Side-chain swaps in a minibinder against an Acinetobacter DUF4123 protein

The target was a DUF4123 domain-containing protein from Acinetobacter. Its site consisted of short strands with accessible backbone, flanked by helices and loops, where hydrophobic patches lay among charged side chains.

Target sequence: MDILQLSKKISGEESKCNFFLLIDAAKNYTYMRHWLTLNYDRNIKYIGNLFDGTVDDSTPLEFSPLLLNLNKLNNQKFINELVIEENLGMFSILKTNLSNQELIKHFQPFLQAELPSGELALFRFYDPSVIKSLNRLLDKKNLDILLEPIDGWWYQEVSGDFKLLERI

Starting sequence of the 65-residue minibinder: MKIEISLDAVIELLEEAEERYDDPRVRELLDEVRREAEGGPLKAVSVSVGGETFVPFERRDDDDE

Computed backbone of the complex, before any changes:
């Protein structure tokens, strides 16, 4: 799906769902640092950070997974600024009935994975490359829990195209 | 909640990537993930090949050195 087509659907009055841009900012932290310097403080209500209140919350914003509320922001301007050739493969779009805070709380348990060694690691489920393979990486129980409140999840491939995460 | 990631799936994804890309970093990472699946320590960092990330997790700050 073309990101501009999706953006137009978000602006439609028929939509009762919330739409979020999920950003793996670390993939271009230099660009994100600049963008956040200009935009974060004036949009703080609508830019969520998945690391807030977790063991990773000391991570700088430009290295953190961010959620932008596309219903409340000027989505055309921010999509045009962020979704550029230099930032391909950094984004996904979520459709959900959850609020920003509810979606953050829903995602936070999935940030921590236990490896067979017993070591705890950051699970990068917000990375479009990882999103593409969630149905292989997670067992059915955890995948069902993760996807339960999500009505649609489109991940950006390195080509720039957005693809819908297929459910099993 | 503790999430367990299928290292067998990570290995399969890396084997598929090895077929698509002739990049020695993919083979090195594959060897490291195989060791982790057997209970060994994981020292790997995330590796991008062709703009794709093949290890779905990363180690938090080390620490202690």
């Amino acid at each position: 799906m073309d990101i501009l087509q999706l953006s137009k659907k978000i602006s439609g009055e028929e939509s009762k769902c919330n739409f979020f841009l999920l950003i793996d900012a670390a993939k271009n932290y230099t660009y994100m640092r600049h963008w956040l310097t200009l935009n974060y403080d004036r949009n703080i209500k609508y830019i969520g950070n998945l690391f807030d209140g977790t063991v990773d919350d000391s991570t700088p914003l430009e290295f953190s997974p961010l959620l932008l509320n596309l219903n409340k922001l000027n989505n055309q301007k921010f999509i045009n600024e962020l979704v550029i050739e230099e930032n391909l493969g950094m984004f996904s779009i979520l459709k959900t009935n959850l609020s920003n805070q509810e979606l953050i709380k829903h995602f936070q348990p999935f940030l921590q994975a236990e490896l067979p060694s017993g070591e705890l690691a950051l699970f990068r489920f917000y990375d479009p490359s990882v999103i593409k393979s969630l149905n292989r990486l997670l067992d059915k129980k955890n995948l069902d829990i993760l996807l339960e409140p999500i009505d649609g999840w489109w991940y950006q491939e390195v080509s720039g195209d957005f693809k819908l995460l297929e459910r099993i | 909640m503790k999430i367990e990631i299928s290292l067998d799936a990570v290995i399969e994804l890396l084997e598929e990537a090895e077929e698509r890309y002739d990049d020695p970093r993919v083979r090195e990472l594959l060897d490291e993930v195989r060791r982790e699946a057997e209970g060994g320590p994981l020292k790997a960092v995330s590796v991008s090949v062709g703009g794709e990330t093949f290890v779905p997790f990363e180690r938090r700050d080390d620490d202690d050195e």

All complex structures were predicted, and all effects on binding were computed from their interfaces rather than measured. Each mutant was made from, and compared with, the best design so far, called the parent.

Mutant 1. I3H, in the binder's N-terminal loop, together with E36Y, in its second helix, scored below the parent. His3 kept the isoleucine's contacts with target Phe110 and Glu114 and added hydrogen bonds to Asn142 and the Pro109 backbone. Tyr36 still reached target Pro116 and Ser117 but lost the glutamate's contact with Leu115 and its bond to the Ser117 backbone, while binder Ile5 left target Leu137. The new polar bonds may not have repaid the lost packing, though neither swap was isolated.

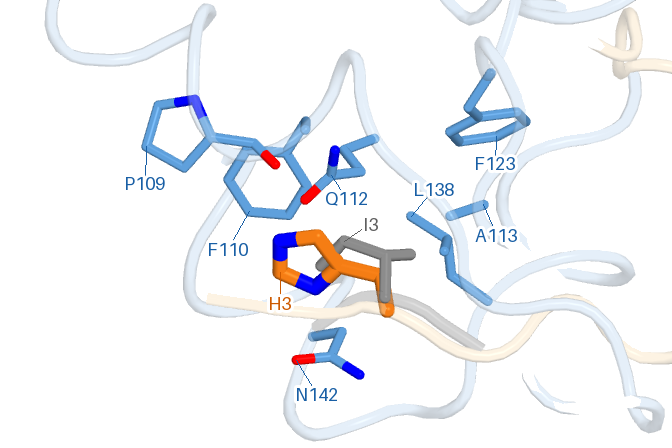
The I3H swap, with the old side chain in gray, the new one in orange and target residues, including Pro109, Phe110 and Asn142, in blue. Each close-up shows one of several predicted models, with close polar atoms joined by dashes; the text goes by what most predictions agree on, which may be fewer bonds.

Mutant 2. Pairing L7Y in the first helix with E52K in a loop gave a score below the parent's. Binder Leu7 had rested against target Pro116, and Glu52 had formed a salt bridge with target Lys132. The mutant could not be placed reliably, leaving its contacts unknown. Repulsion between the lysines or a poor fit of the larger ring could have contributed.

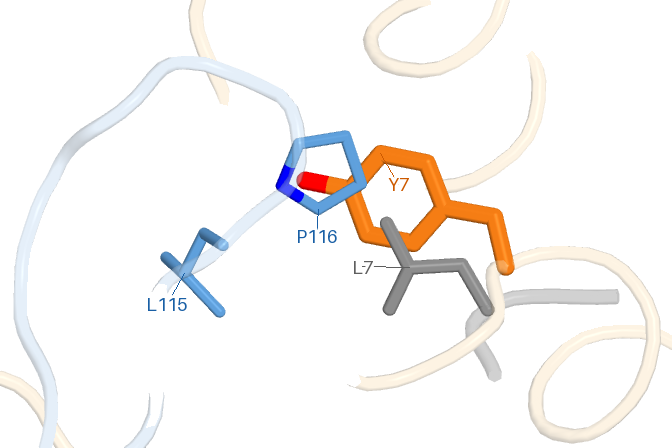
The L7Y swap beside target Leu115 and Pro116.

Mutant 3. With I3P and S6A, both in the N-terminal loop, the design scored far below the parent. Binder Ile3 and Ser6 had made main-chain hydrogen bonds with target Glu114 and Leu137, respectively, and no dependable arrangement emerged after the swaps. Proline lacks an amide hydrogen and restricts the backbone, so it plausibly disturbed this pairing, but a contribution from Ala6 could not be excluded.

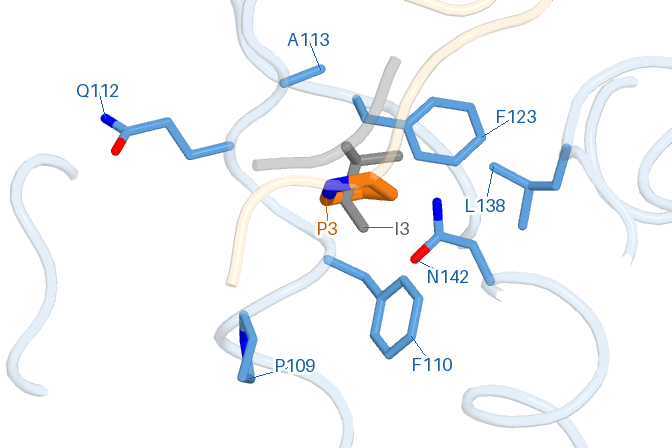
The I3P swap among target residues including Phe110, Gln112 and Ala113.

Mutant 4. The combination of E16K in the first helix and R59Q in the C-terminal loop scored below the parent. Both original residues had formed salt bridges, Glu16 with target Arg136 and Arg59 with target Glu119. Reversing one charge and removing the other probably reduced electrostatic complementarity, although the model was too uncertain to show the new contacts.

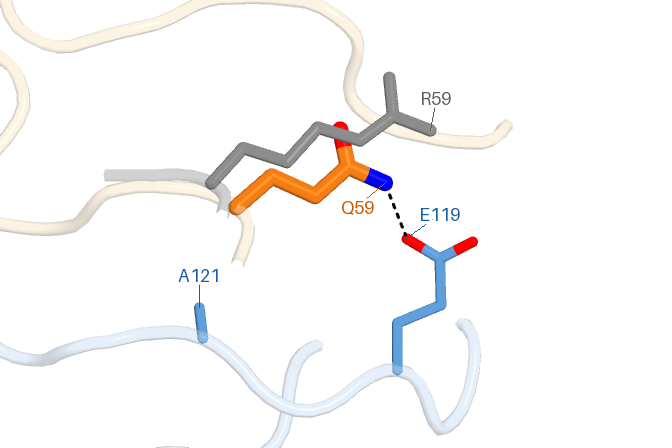
The R59Q swap near target Glu119 and Ala121.

Mutant 5. E58I, in the C-terminal loop, scored about level with the parent and was not kept. Ile58 gave up the salt bridge to target Arg124 but preserved the packing against Leu122 and Arg124 and the main-chain bond to Leu122. Binder Arg60 gained a backbone bond to target Leu120 and packing against Leu120 and Ala121. Either these gains offset the loss, or the charge at position 58 mattered little.

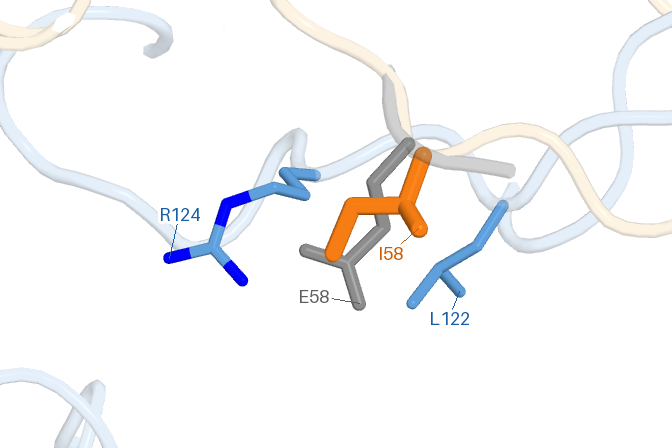
The E58I swap with target Leu122 and Arg124.

Mutant 6. E36D, in the second helix, put the score below the parent's. Binder Glu36 had lain against target Leu115 and Pro116 and hydrogen-bonded to Ser117, whereas the mutant's placement was unresolved. Aspartate has the same charge but is one methylene shorter and less favorable in helices, so reach or helix stability may have suffered.

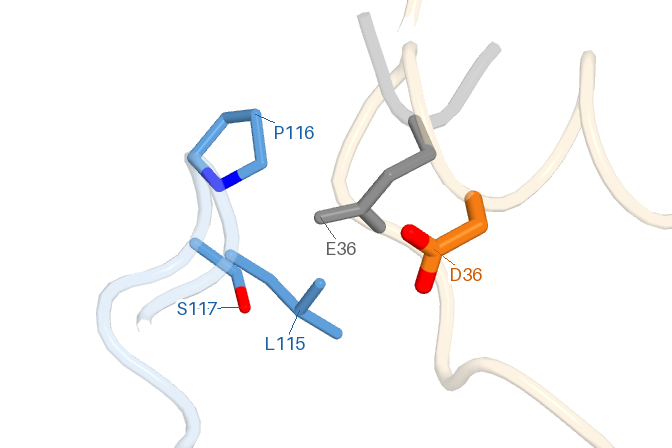
The E36D swap alongside target Leu115, Pro116 and Ser117.

Mutant 7. A design carrying A9T and E16A, both in the first helix, scored below the parent. Binder Ala9 had fitted against target Arg136 and Leu137, with Glu16 pairing with the same arginine. The prediction gave no trustworthy view of the replacements. Branched threonine may have crowded a close contact, and alanine could not supply a salt bridge, but their effects were not separated.

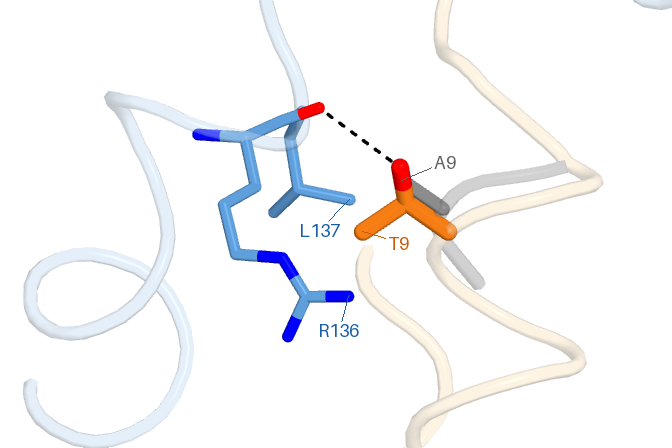
The A9T swap next to target Arg136 and Leu137.

Mutant 8. After R60T, in the C-terminal loop, the score fell below that of the parent. Binder Arg60 had lain along target Val55, Asp56 and Leu122, formed a salt bridge with Asp56 and hydrogen-bonded to the backbone of Leu111 and Ala121. The mutant had no well-defined position on the target, probably because a short, neutral threonine could not stand in for arginine's long chain and charged tip.

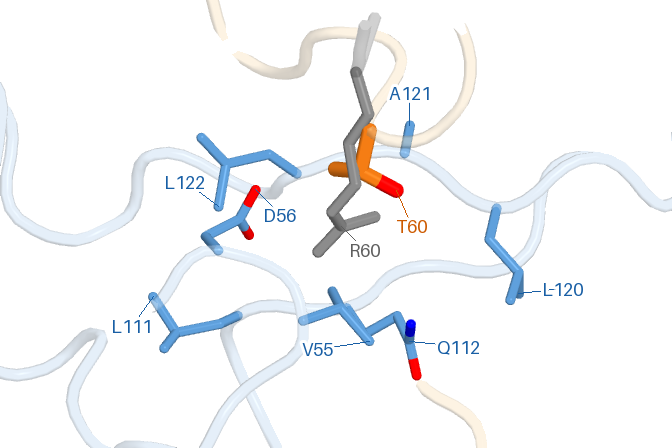
The R60T swap among target residues including Val55, Asp56 and Leu122.

Mutant 9. L13Y, in the first helix, scored below the parent. Binder Leu13 had leaned on target Arg136, whose aliphatic stem offers a surface for nonpolar side chains. A rigid phenol ring may have been too bulky there, though the complex was not modelled with enough certainty to reveal a clash.

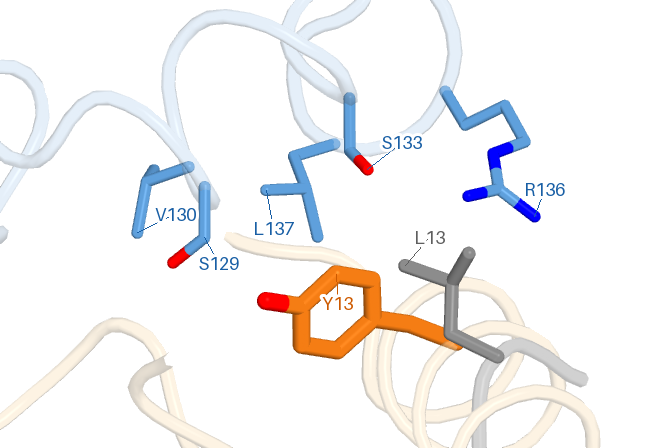
The L13Y swap near target residues including Ser133, Arg136 and Leu137.

Mutant 10. V55L, in the C-terminal loop, scored above the parent and was carried forward. Neither valine nor leucine made a persistent contact with the target. Elsewhere, binder Leu13 gained packing against target Leu137, while Glu36 lost its contact with target Leu115 and its hydrogen bonds to Ser117. The swap may have adjusted how the binder was seated, but the contacts offered no direct explanation.

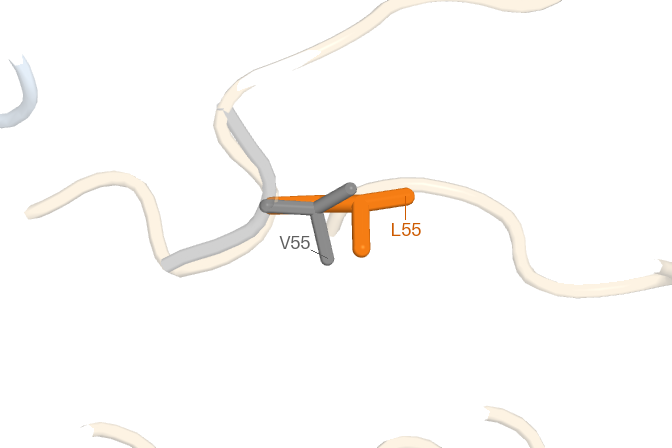
The V55L swap, with no target residue close enough to be drawn.

Mutant 11. Adding F54P, in the same loop, left the design scoring far below the parent. Binder Phe54 had no lasting contact with the target, and the mutant could not be positioned with confidence, so the contacts did not explain the drop. An effect on loop shape or on the binder's internal packing in this parent was possible.

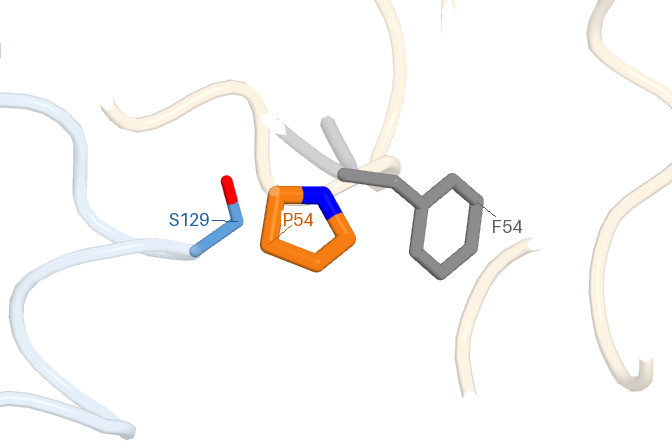
The F54P swap near target Ser129.

Mutant 12. L13F, in the first helix, produced a score far below the parent's. Binder Leu13 had been nestled against target Ser133, Arg136 and Leu137, and no reliable complex was obtained with phenylalanine. Together with L13Y, this suggested that the difficulty lay in the size and shape of an aromatic ring, with or without a hydroxyl.

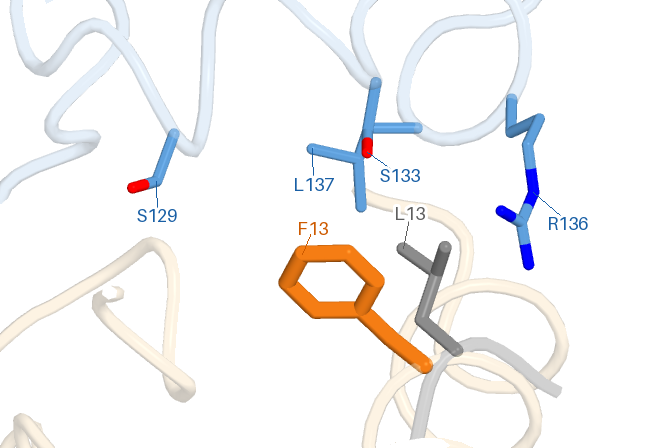
The L13F swap with target Ser129, Ser133, Arg136 and Leu137.

Mutant 13. L7M in the first helix and S48D in a loop together scored above the parent, and both were retained. Met7 lay against target Pro116 as leucine had, and position 48 made no regular target contact before or after. Binder Ser6 regained packing against target Leu137, as did Glu36 against target Leu115 and Pro116, while Arg59 lost its salt bridge to target Glu119. Flexible methionine may have let the helices settle better, but the gain could not be assigned to either swap.

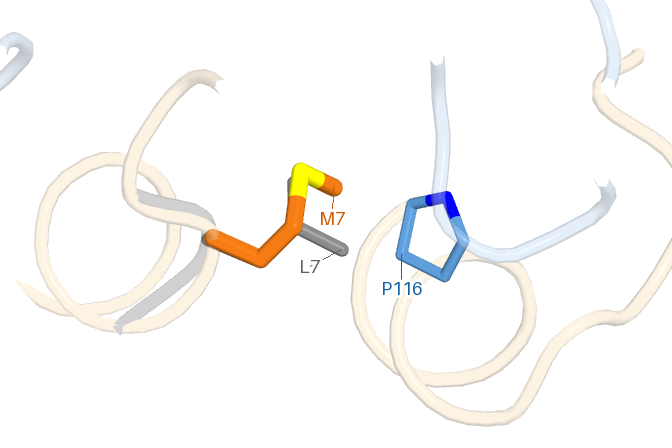
The L7M swap beside target Pro116.

Mutant 14. With P56Y, in the C-terminal loop, the binder scored below the parent. Tyr56 kept the proline's backbone bond to target Arg124 and its packing against Val130 and Leu137, but not against Phe123. Binder Leu55 picked up contact with target Arg124, and Thr53 lost its hydrogen bond to target Asp127. The compact proline ring probably suited this hydrophobic patch better and helped shape the loop.

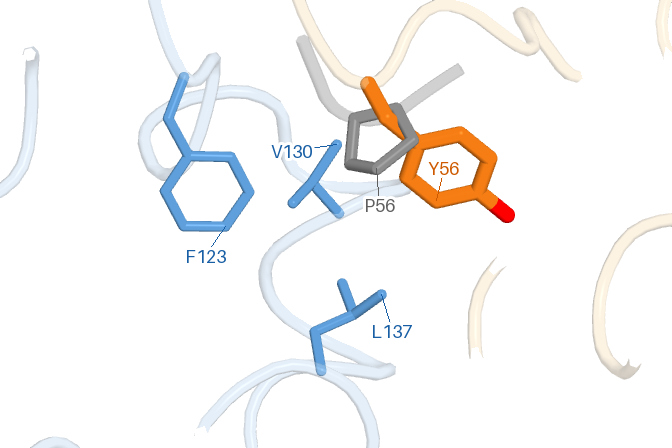
The P56Y swap with target Phe123, Val130 and Leu137.

Mutant 15. The loop swap F54P, now made in a parent carrying L7M and S48D, scored above that parent and was adopted. Like phenylalanine, Pro54 had no consistent target contact. Binder Ile3 gained packing against target Ala113 and Phe123, and Arg60 lost a hydrogen bond to target Gln112. These distant changes did not explain the reversal from mutant 11, which suggested that the effect of stiffening the loop depended on the rest of the sequence.

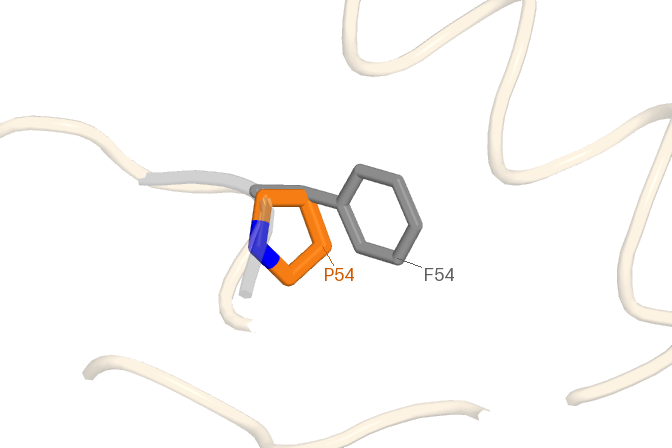
The F54P swap, with no target residue within drawing distance.

Mutant 16. E36H, in the second helix, scored roughly the same as the parent and was not carried forward. Binder Glu36 had only grazed target Pro116 in this parent, whereas His36 lay against both Pro116 and Ser117. Losses elsewhere may have cancelled that gain: binder Leu13 and Arg60 no longer packed against target Arg136 and Asp56, respectively, and the Thr53 backbone lost its bond to target Ser129.

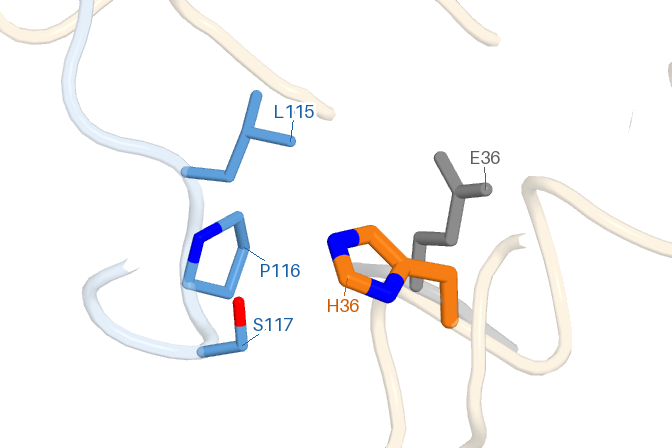
The E36H swap alongside target Leu115, Pro116 and Ser117.

The best design was mutant 15, which combined L7M, S48D, F54P and V55L. It scored far above the starting design, and its interface was predicted with confidence.

Final sequence: MKIEISMDAVIELLEEAEERYDDPRVRELLDEVRREAEGGPLKAVSVDVGGETPLPFERRDDDDE

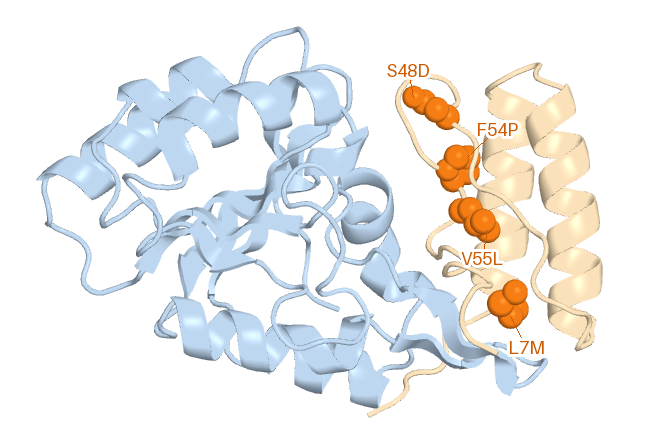
The whole final complex, with the target in pale blue, the binder in pale orange and side chains that differ from the start as orange spheres.

Overall, the predictions favored a binder whose loops paired with the target's backbone: Ile3 with target Gln112 and Glu114, Ser6 with Leu137, Pro56 with Arg124, and Glu58 with Leu122. Around these bonds they favored nonpolar side chains of modest size, with Ile3 on target Phe110 and Phe123, Met7 on Pro116, Ala9 and Leu13 on Arg136 and Leu137, and Pro56 on Val130 and Leu137. Binder Phe57, which was never varied, covered target Leu115 and Ala121. Complementary charges completed the modelled interface, with binder Glu12 and Glu16 facing target Arg136, Glu52 facing Lys132, and the long Arg60 reaching Asp56.

The predictions disfavored aromatic rings at binder positions 13 and 56 and the shorter Asp36 and Thr60. Proline at 3 and charge reversals at 16 and 52 also appeared unfavorable, though only in paired swaps. Isoleucine at 58 and histidine at 36 were tolerated. Leu55 and Pro54 improved predicted binding without steadily touching the target, but the proline did so only once Met7 and Asp48 were present.